User: The target is a PadR family transcriptional regulator from Ilumatobacter.

Target sequence: MPKHHRHHRGPHGHGRKRARRGAVGRSILTLLAEQPMNGYELMAELDERSGGKWKPSSGSIYPALKRLEHRGFIAETANDDDTKPRYELTDEGRERLGEFNAEGDGTPPWEGEVSRHGEIRGAMAELVGPARQIGRFGSTDQVEAATAAIKETTAKLYQILTDGPTEETE

Starting minibinder: NPIKALIIAYIIYLLKSIIKIIDDINEIKKELKEGDGKDKEDLLDDLEDLQAELNSLAEEVFKELKEEIEEDQ

Predicted complex (target, then binder):
Amino acid sequence: MPKHHRHHRGPHGHGRKRARRGAVGRSILTLLAEQPMNGYELMAELDERSGGKWKPSSGSIYPALKRLEHRGFIAETANDDDTKPRYELTDEGRERLGEFNAEGDGTPPWEGEVSRHGEIRGAMAELVGPARQIGRFGSTDQVEAATAAIKETTAKLYQILTDGPTEETE
Amino acid sequence: NPIKALIIAYIIYLLKSIIKIIDDINEIKKELKEGDGKDKEDLLDDLEDLQAELNSLAEEVFKELKEEIEEDQ
């Protein structure tokens, strides 16, 4: 005969798999814990702290600010009637940030998986632009030089793939 | 042609990133449907972030494809 009983450990396990997907909101809470900021200041600070590797757009920041405000985690500062509003953490916002930090490894959101993938994507984009221009408008000598550089880079990448001292041998 | 191969490889990289984001979005939608509702607001926030990233990647893919189509004509 099954018995009904309550499990009162709380919901601590429900959101752990998704912690890294909330990078924009976590970043906003982390930065506002240091000082009040508006959306422009938040975007500029994230750009600077990530070394340019992660620059969330206004299309990401402003909706996230509105949702954080709606949920009661941030509020507009007093006496800011004529300028763009700055936000500060509420007590509930500080508690929410504490929950995020307990789920993480102490690494700021802008230094984790988001920054690593953005770094590779950014490097590829920086290479493709000039390569396309040389392919379109370059002299024969310029095309040959660009081709050699691409082949050299490819060889270096293969070397990186094979040089791992802890890689499992097949 | 190594230059063309590089450009195509970048486009494929972007498309694979889009596929991964779509998979993450579908996972969140499944959790929203099957969950107990306690994480609903967090899941909706994550969904909005992923949708913004998807839009950014899609714009980049469209830009790269448009450049290649114009070059081939």
């Amino acid at each position: 005969m099954p018995k009904h009983h309550r499990h009162h450990r709380g919901p601590h396990g429900h959101g752990r798999k998704r912690a890294r997907r909330g990078a924009v909101g976590r970043s906003i809470l982390t930065l506002l814990a240091e000082q009040p900021m508006n959306g422009y200041e938040l975007m500029a600070e994230l750009d600077e702290r990530s070394g340019g590797k992660w620059k969330p757009s206004s299309g990401s920041i402003y909706p996230a600010l509105k949702r954080l405000e709606h949920r009661g985690f941030i509020a507009e500062t007093a006496n800011d009637d004529d300028t763009k509003p700055r936000y500060e953490l509420t007590d509930e916002g500080r508690e929410r940030l504490g929950e995020f930090n307990a789920e993480g490894d102490g690494t700021p959101p802008w230094e984790g998986e988001v920054s690593r993938h953005g770094e590779i994507r950014g490097a590829m984009a920086e290479l493709v632009g000039p390569a396309r221009q040389i392919g379109r408008f370059g002299s024969t000598d310029q095309v040959e030089a660009a081709t050699a550089a691409i082949k050299e880079t490819t060889a270096k990448l293969y070397q990186i793939l094979t040089d791992g001292p802890t890689e499992e041998t097949e | 042609n190594p230059i063309k191969a590089l450009i195509i490889a970048y486009i494929i990289y972007l498309l694979k990133s889009i596929i991964k984001i779509i998979d993450d979005i579908n996972e969140i939608k499944k959790e929203l449907k099957e969950g107990d509702g306690k994480d609903k607001e967090d899941l909706l926030d994550d969904l909005e972030d992923l949708q913004a990233e998807l839009n950014s990647l899609a714009e980049e893919v469209f830009k790269e494809l448009k450049e290649e189509i114009e070059e081939d004509q």

All structures and binding verdicts here are predictions from modelled interfaces, not measurements.

What does E64T/E67D do to the binder?

Expert: In binder helix 2, E64 forms a salt bridge with target R132, while E67 touches R132 and pairs with target R136. The variant is predicted to be harmful. It yields no reliable pose, so contacts cannot explain why.

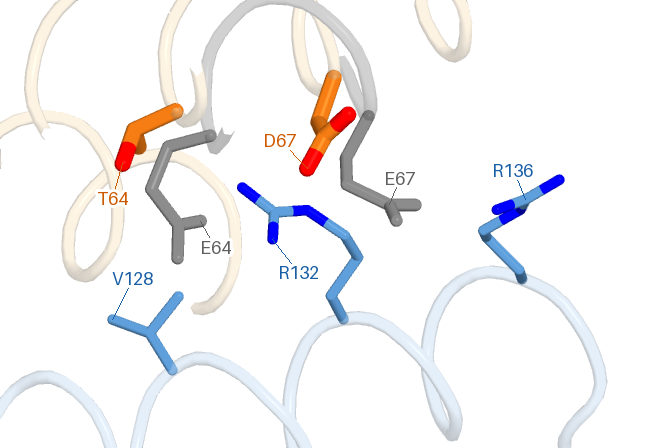
E64T/E67D near target R132 and R136, with old side chains gray, new ones orange and target residues blue. Dashes in these pictures mark polar contacts in a single prediction; the text follows the consensus of the predictions, so the two can differ.

User: What about E41M/L44Q?

Expert: Binder E41 pairs with target R67 and touches R71, while binder L44 grazes R67. The change is predicted to be harmless but is not kept. M41 still touches R71, and Q44 has no lasting contact. Binder D49 picks up R67, perhaps compensating.

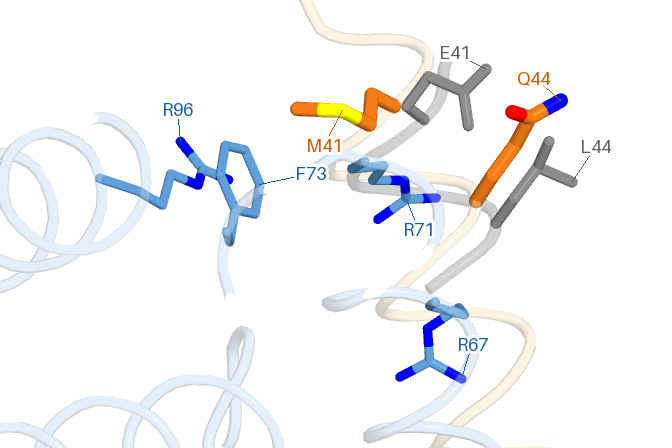
E41M/L44Q near target R67 and R71.

User: And D39N?

Expert: Binder D39, in helix 2, has no stable partner. Binding is about as likely, by the model, so the starting design stays. N39 finds no partner either, suggesting this charge matters little.

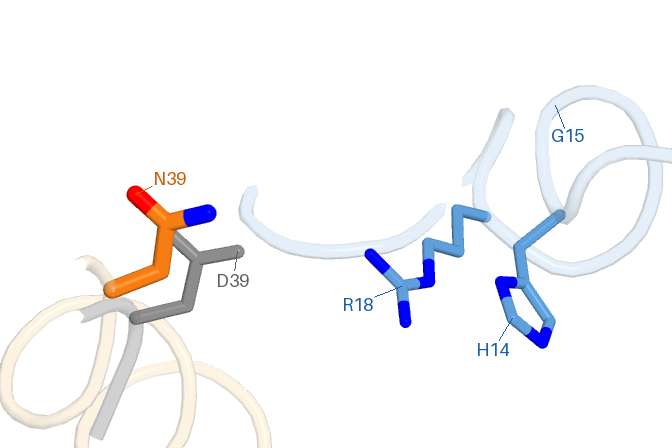
D39N near target H14, G15 and R18.

User: How does E31F/N55T fare?

Expert: E31, in binder helix 1, brushes target R21, and N55, in helix 2, makes no consistent contact. This variant is more likely to bind, by the model, and becomes the best design so far. The binder shifts, with F31 against target G10 and T55 against target G59. Less polar side chains may suit those glycines, though the two effects are not separated here.

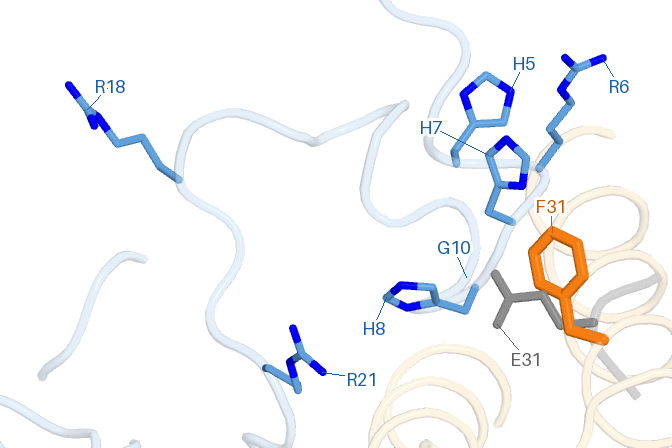
E31F near target G10 and R21.

User: What happens with Y13W/A52V?

Expert: Binder Y13 lies against target R121 and M124 and hydrogen-bonds to the H117 backbone. Binder A52 skims target V24 and S60. The pair is predicted to be helpful and is carried forward. In a shifted pose, W13 trades the hydrogen bond for contact with target I120, and V52 meets target W54 and P56. Extra nonpolar surface at either position could be responsible.

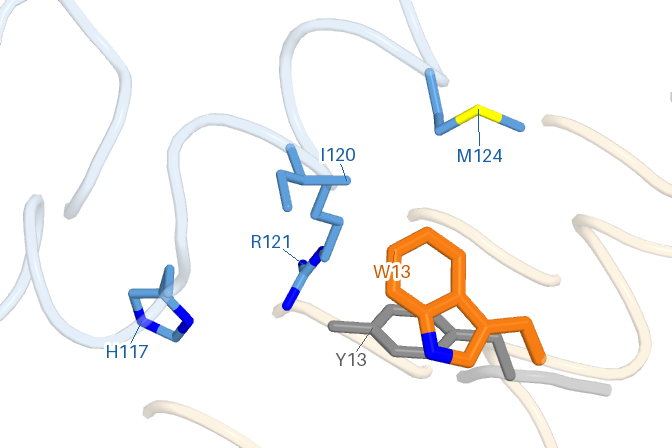
Y13W among target H117, I120, R121 and M124.

User: And L43I/E64F?

Expert: Binder L43 has no regular partner, and E64 pairs with target R132. The model makes this variant far less likely to bind. I43 remains unengaged, while F64 rests on target V128 and R132. Packing probably cannot replace the salt bridge, although L43I may contribute.

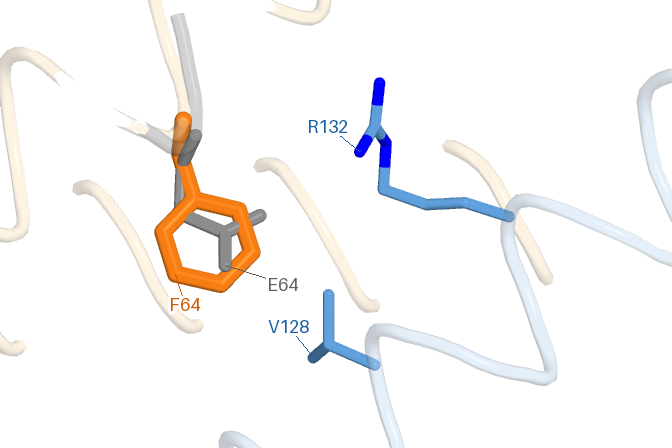
E64F beside target V128 and R132.

User: What about L44Y/E64K?

Expert: Binder L44 now rests on target R67, and E64 pairs with target R132. This is predicted to be very harmful. The pose moves, and Y44 still touches R67, but K64 has no partner. Lysine may be repelled by the arginines nearby, though the tyrosine could also matter.

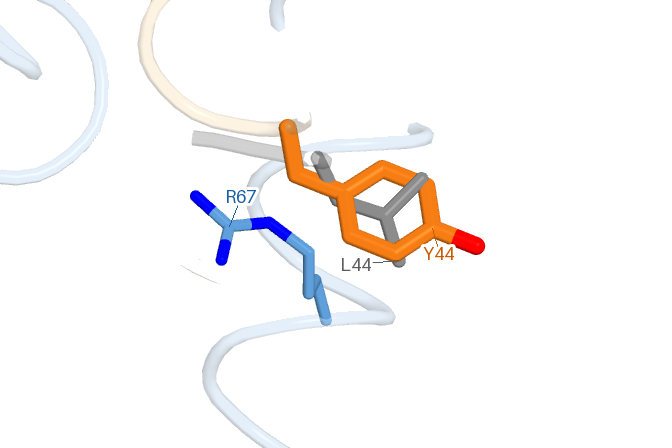
L44Y beside target R67.

User: What does D49F/E53V do?

Expert: Binder D49 hydrogen-bonds to the backbone of target G22, A23 and V24, and E53 touches target H117. Binding is much less likely, by the model. The binder repositions, with F49 against target A23, V24, W54 and V114, and V53 disengaged. A plausible cost is that phenylalanine cannot accept those hydrogen bonds.

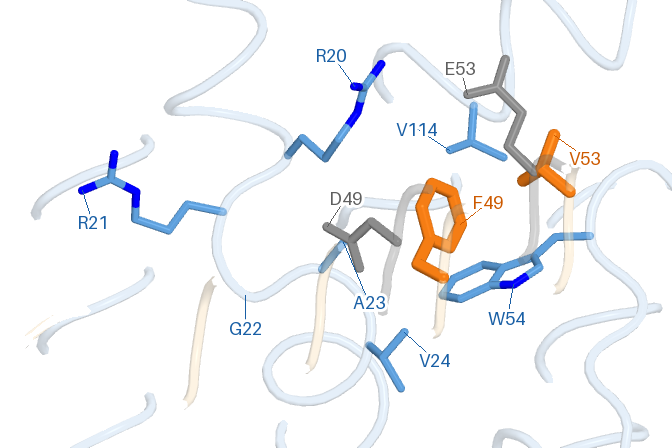
D49F/E53V with target G22, A23, V24 and W54.

User: And the reversal F31E?

Expert: Binder F31 has no persistent target contact in the best design so far. Reverting it is predicted to be very harmful. E31 only grazes target R21, and the pose changes, separating binder E41 and L44 from target R67. Phenylalanine may favor the overall placement, but its direct contacts do not explain the effect.

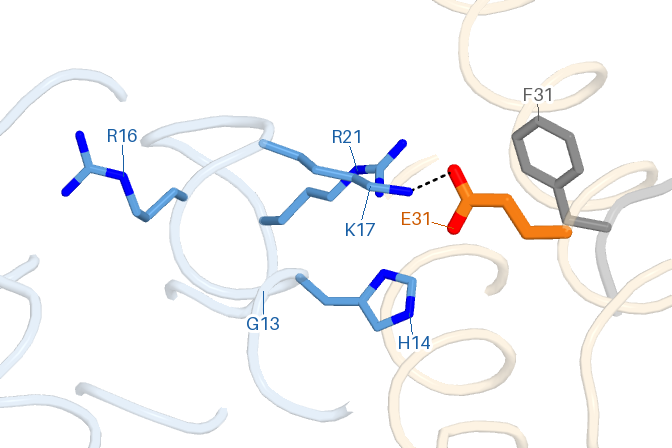
F31E near target H14, R16 and R21.

User: How about Q51L?

Expert: Binder Q51, in helix 2, has no stable target partner at this stage. The substitution is predicted to be harmful. L51 has none either, and although binder E48 loses contact with target V24, the cause is unclear.

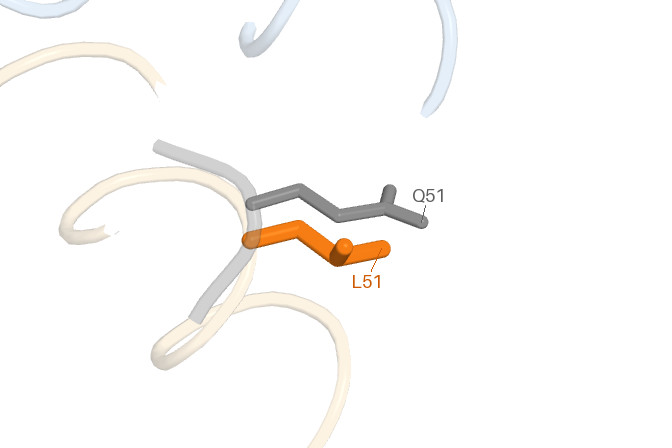
Q51L, with no target residue close enough to draw.

User: What happens with P2Q/L14D?

Expert: In binder helix 1, P2 touches target T147 and L14 touches target R121. The variant is less likely to bind, by the model. Q2 reaches target T147 and K151, and D14 forms a salt bridge with R121, but binder S56 and L57 lose that arginine. The new charge pair may not repay the lost packing.

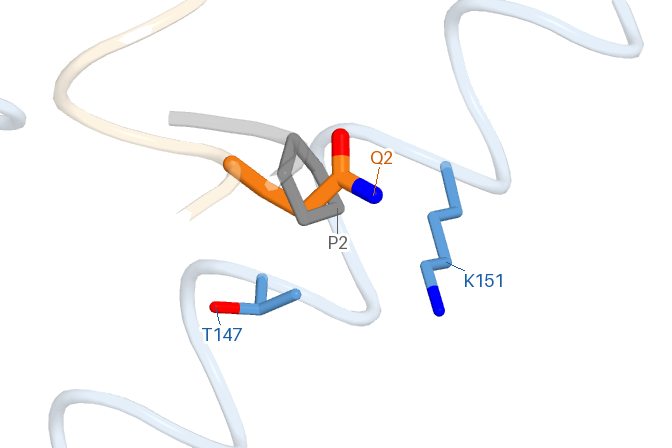
P2Q beside target T147 and K151.

User: And S56E?

Expert: Binder S56 hydrogen-bonds to target R121. The substitution is predicted to be helpful and joins the best design so far. The pose adjusts, and E56 hydrogen-bonds to target S60 and the backbone of S57. Its longer reach and carboxylate probably suit this polar patch.

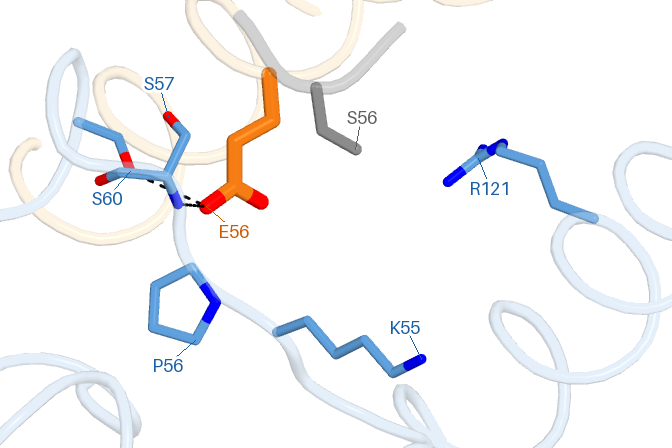
S56E near target S57, S60 and R121.

User: What about K20E/D46E?

Expert: Binder K20 has no settled contact, while D46 pairs with target R16 and touches R21. The change is predicted to be harmless and is not adopted. E46 only brushes target P11, H12 and R21, and E20 grazes R16. Binder D24 takes over the R16 salt bridge, possibly offsetting its loss.

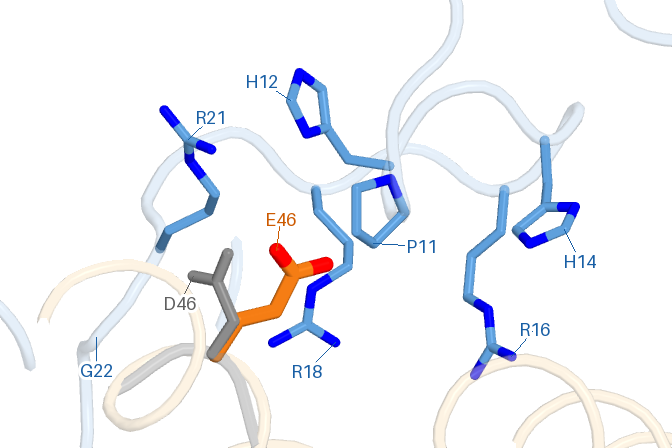
D46E near target P11, H12, R16 and R21.

User: How does F31E/E71D fare?

Expert: Binder F31 now lies against target H14, and E71 against target R136. By the model, this variant is far less likely to bind. The pose shifts, with salt bridges from E31 to target R21 and from D71 to R136. Given the earlier reversal, losing phenylalanine is the likelier cause.

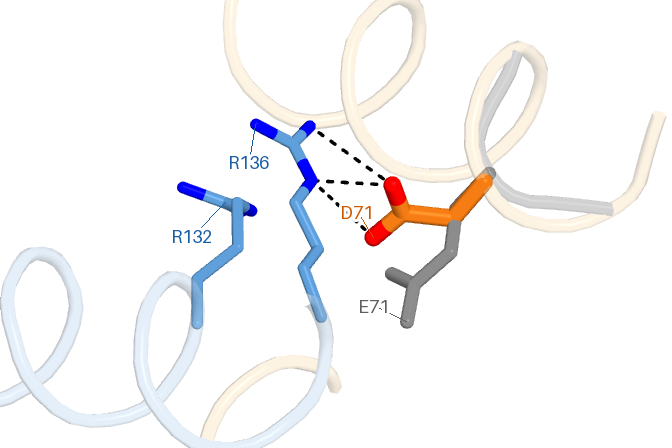
E71D near target R132 and R136, with the old binder laid onto the new pose.

User: And D46E alone?

Expert: Binder D46 contacts target R16 and R21, as before. Predicted binding is essentially unchanged, so D46 stays. E46 merely skims target R20, suggesting the R16 salt bridge is dispensable.

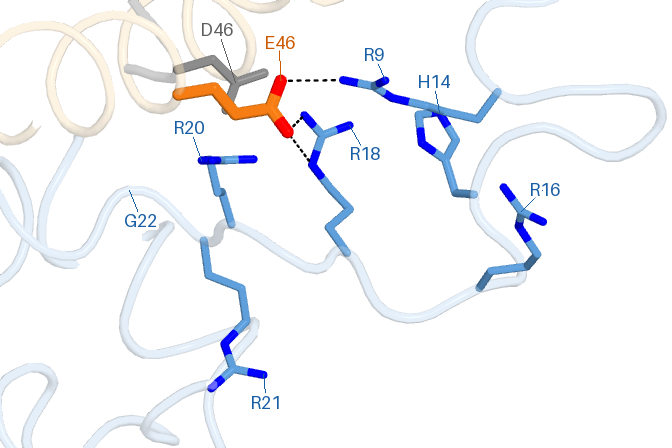
D46E near target R16, R20 and R21.

User: What does E41Q/E67W do?

Expert: Binder E41 has a salt bridge and a backbone hydrogen bond with target R71. Binder E67 has both with target R136 and also touches R132. The pair is predicted to be harmless but is not retained. Q41 hydrogen-bonds to R71 and W67 rests on R132, so neither charge seems essential.

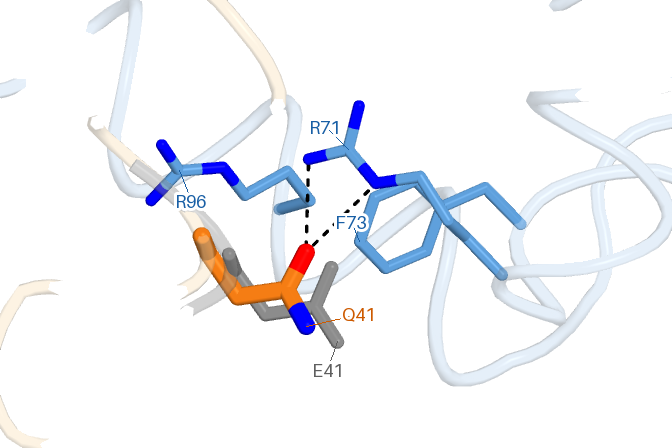
E41Q near target R71, F73 and R96.

User: And Y10F/E41N?

Expert: Binder Y10 sits against target M124, A125 and V128, while E41 holds target R71. This is predicted to be very harmful. No trustworthy pose emerges to explain it. The missing tyrosine hydroxyl or asparagine's shorter reach could matter, whereas charge loss alone seems unlikely, since variants with M41 and Q41 are tolerated.

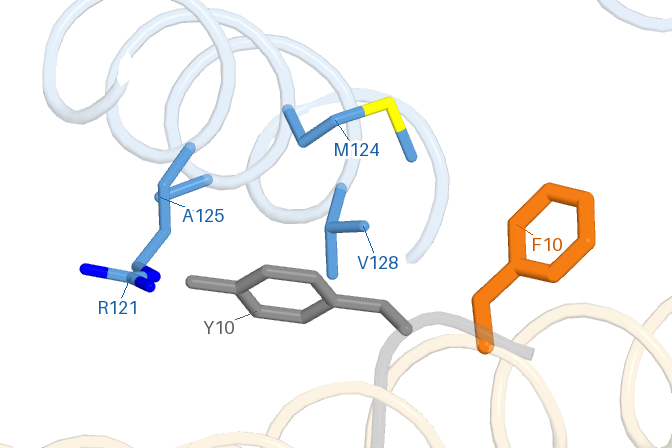
Y10F near target M124, A125 and V128, with the variant laid onto the earlier design's pose.

User: Which design comes out best, and what does this target want?

Expert: The best carries Y13W/E31F/A52V/N55T/S56E and is far more likely to bind than the start, by the model, with a confidently predicted interface.

Final sequence: NPIKALIIAYIIWLLKSIIKIIDDINEIKKFLKEGDGKDKEDLLDDLEDLQVELTELAEEVFKELKEEIEEDQ

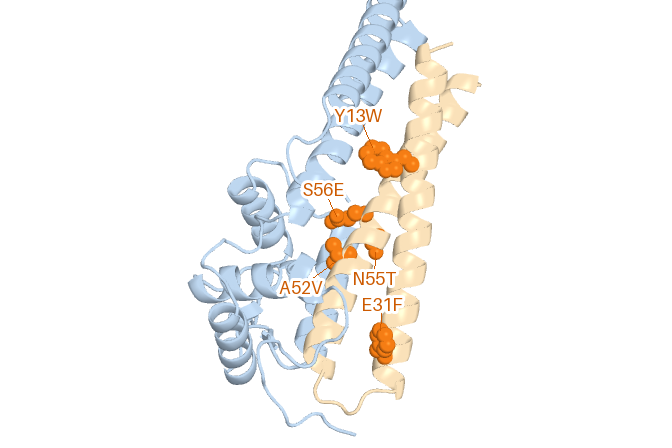
The final complex, with the target pale blue, the binder pale orange and substituted side chains as orange spheres.

The predictions favor a largely nonpolar face on binder helix 1. There, I3, L6, I7, Y10, W13 and L14 cover the target helix from I120 to R132. Further along, binder position 31 strongly prefers phenylalanine to glutamate and ends up against target H14.

On binder helix 2, they favor acids facing arginines: D42, D45 and E48 toward target R96, R71 and R67, and E64 and E68 toward target R132. Hydrogen-bond acceptors suit binder position 49, at the backbone of target G22 to V24, and position 56, at target S57 and S60. Compact V52 and T55 pack against S60, though neither substitution is assessed alone.

The predictions argue against restoring binder E31 or introducing L51. Less certainly, because the substitutions come in pairs, they also discourage replacing E64, making positions 49 and 53 hydrophobic, P2Q/L14D and Y10F/E41N. Even on this arginine-rich target, a new salt bridge is no guarantee of better predicted binding when it replaces a nonpolar contact.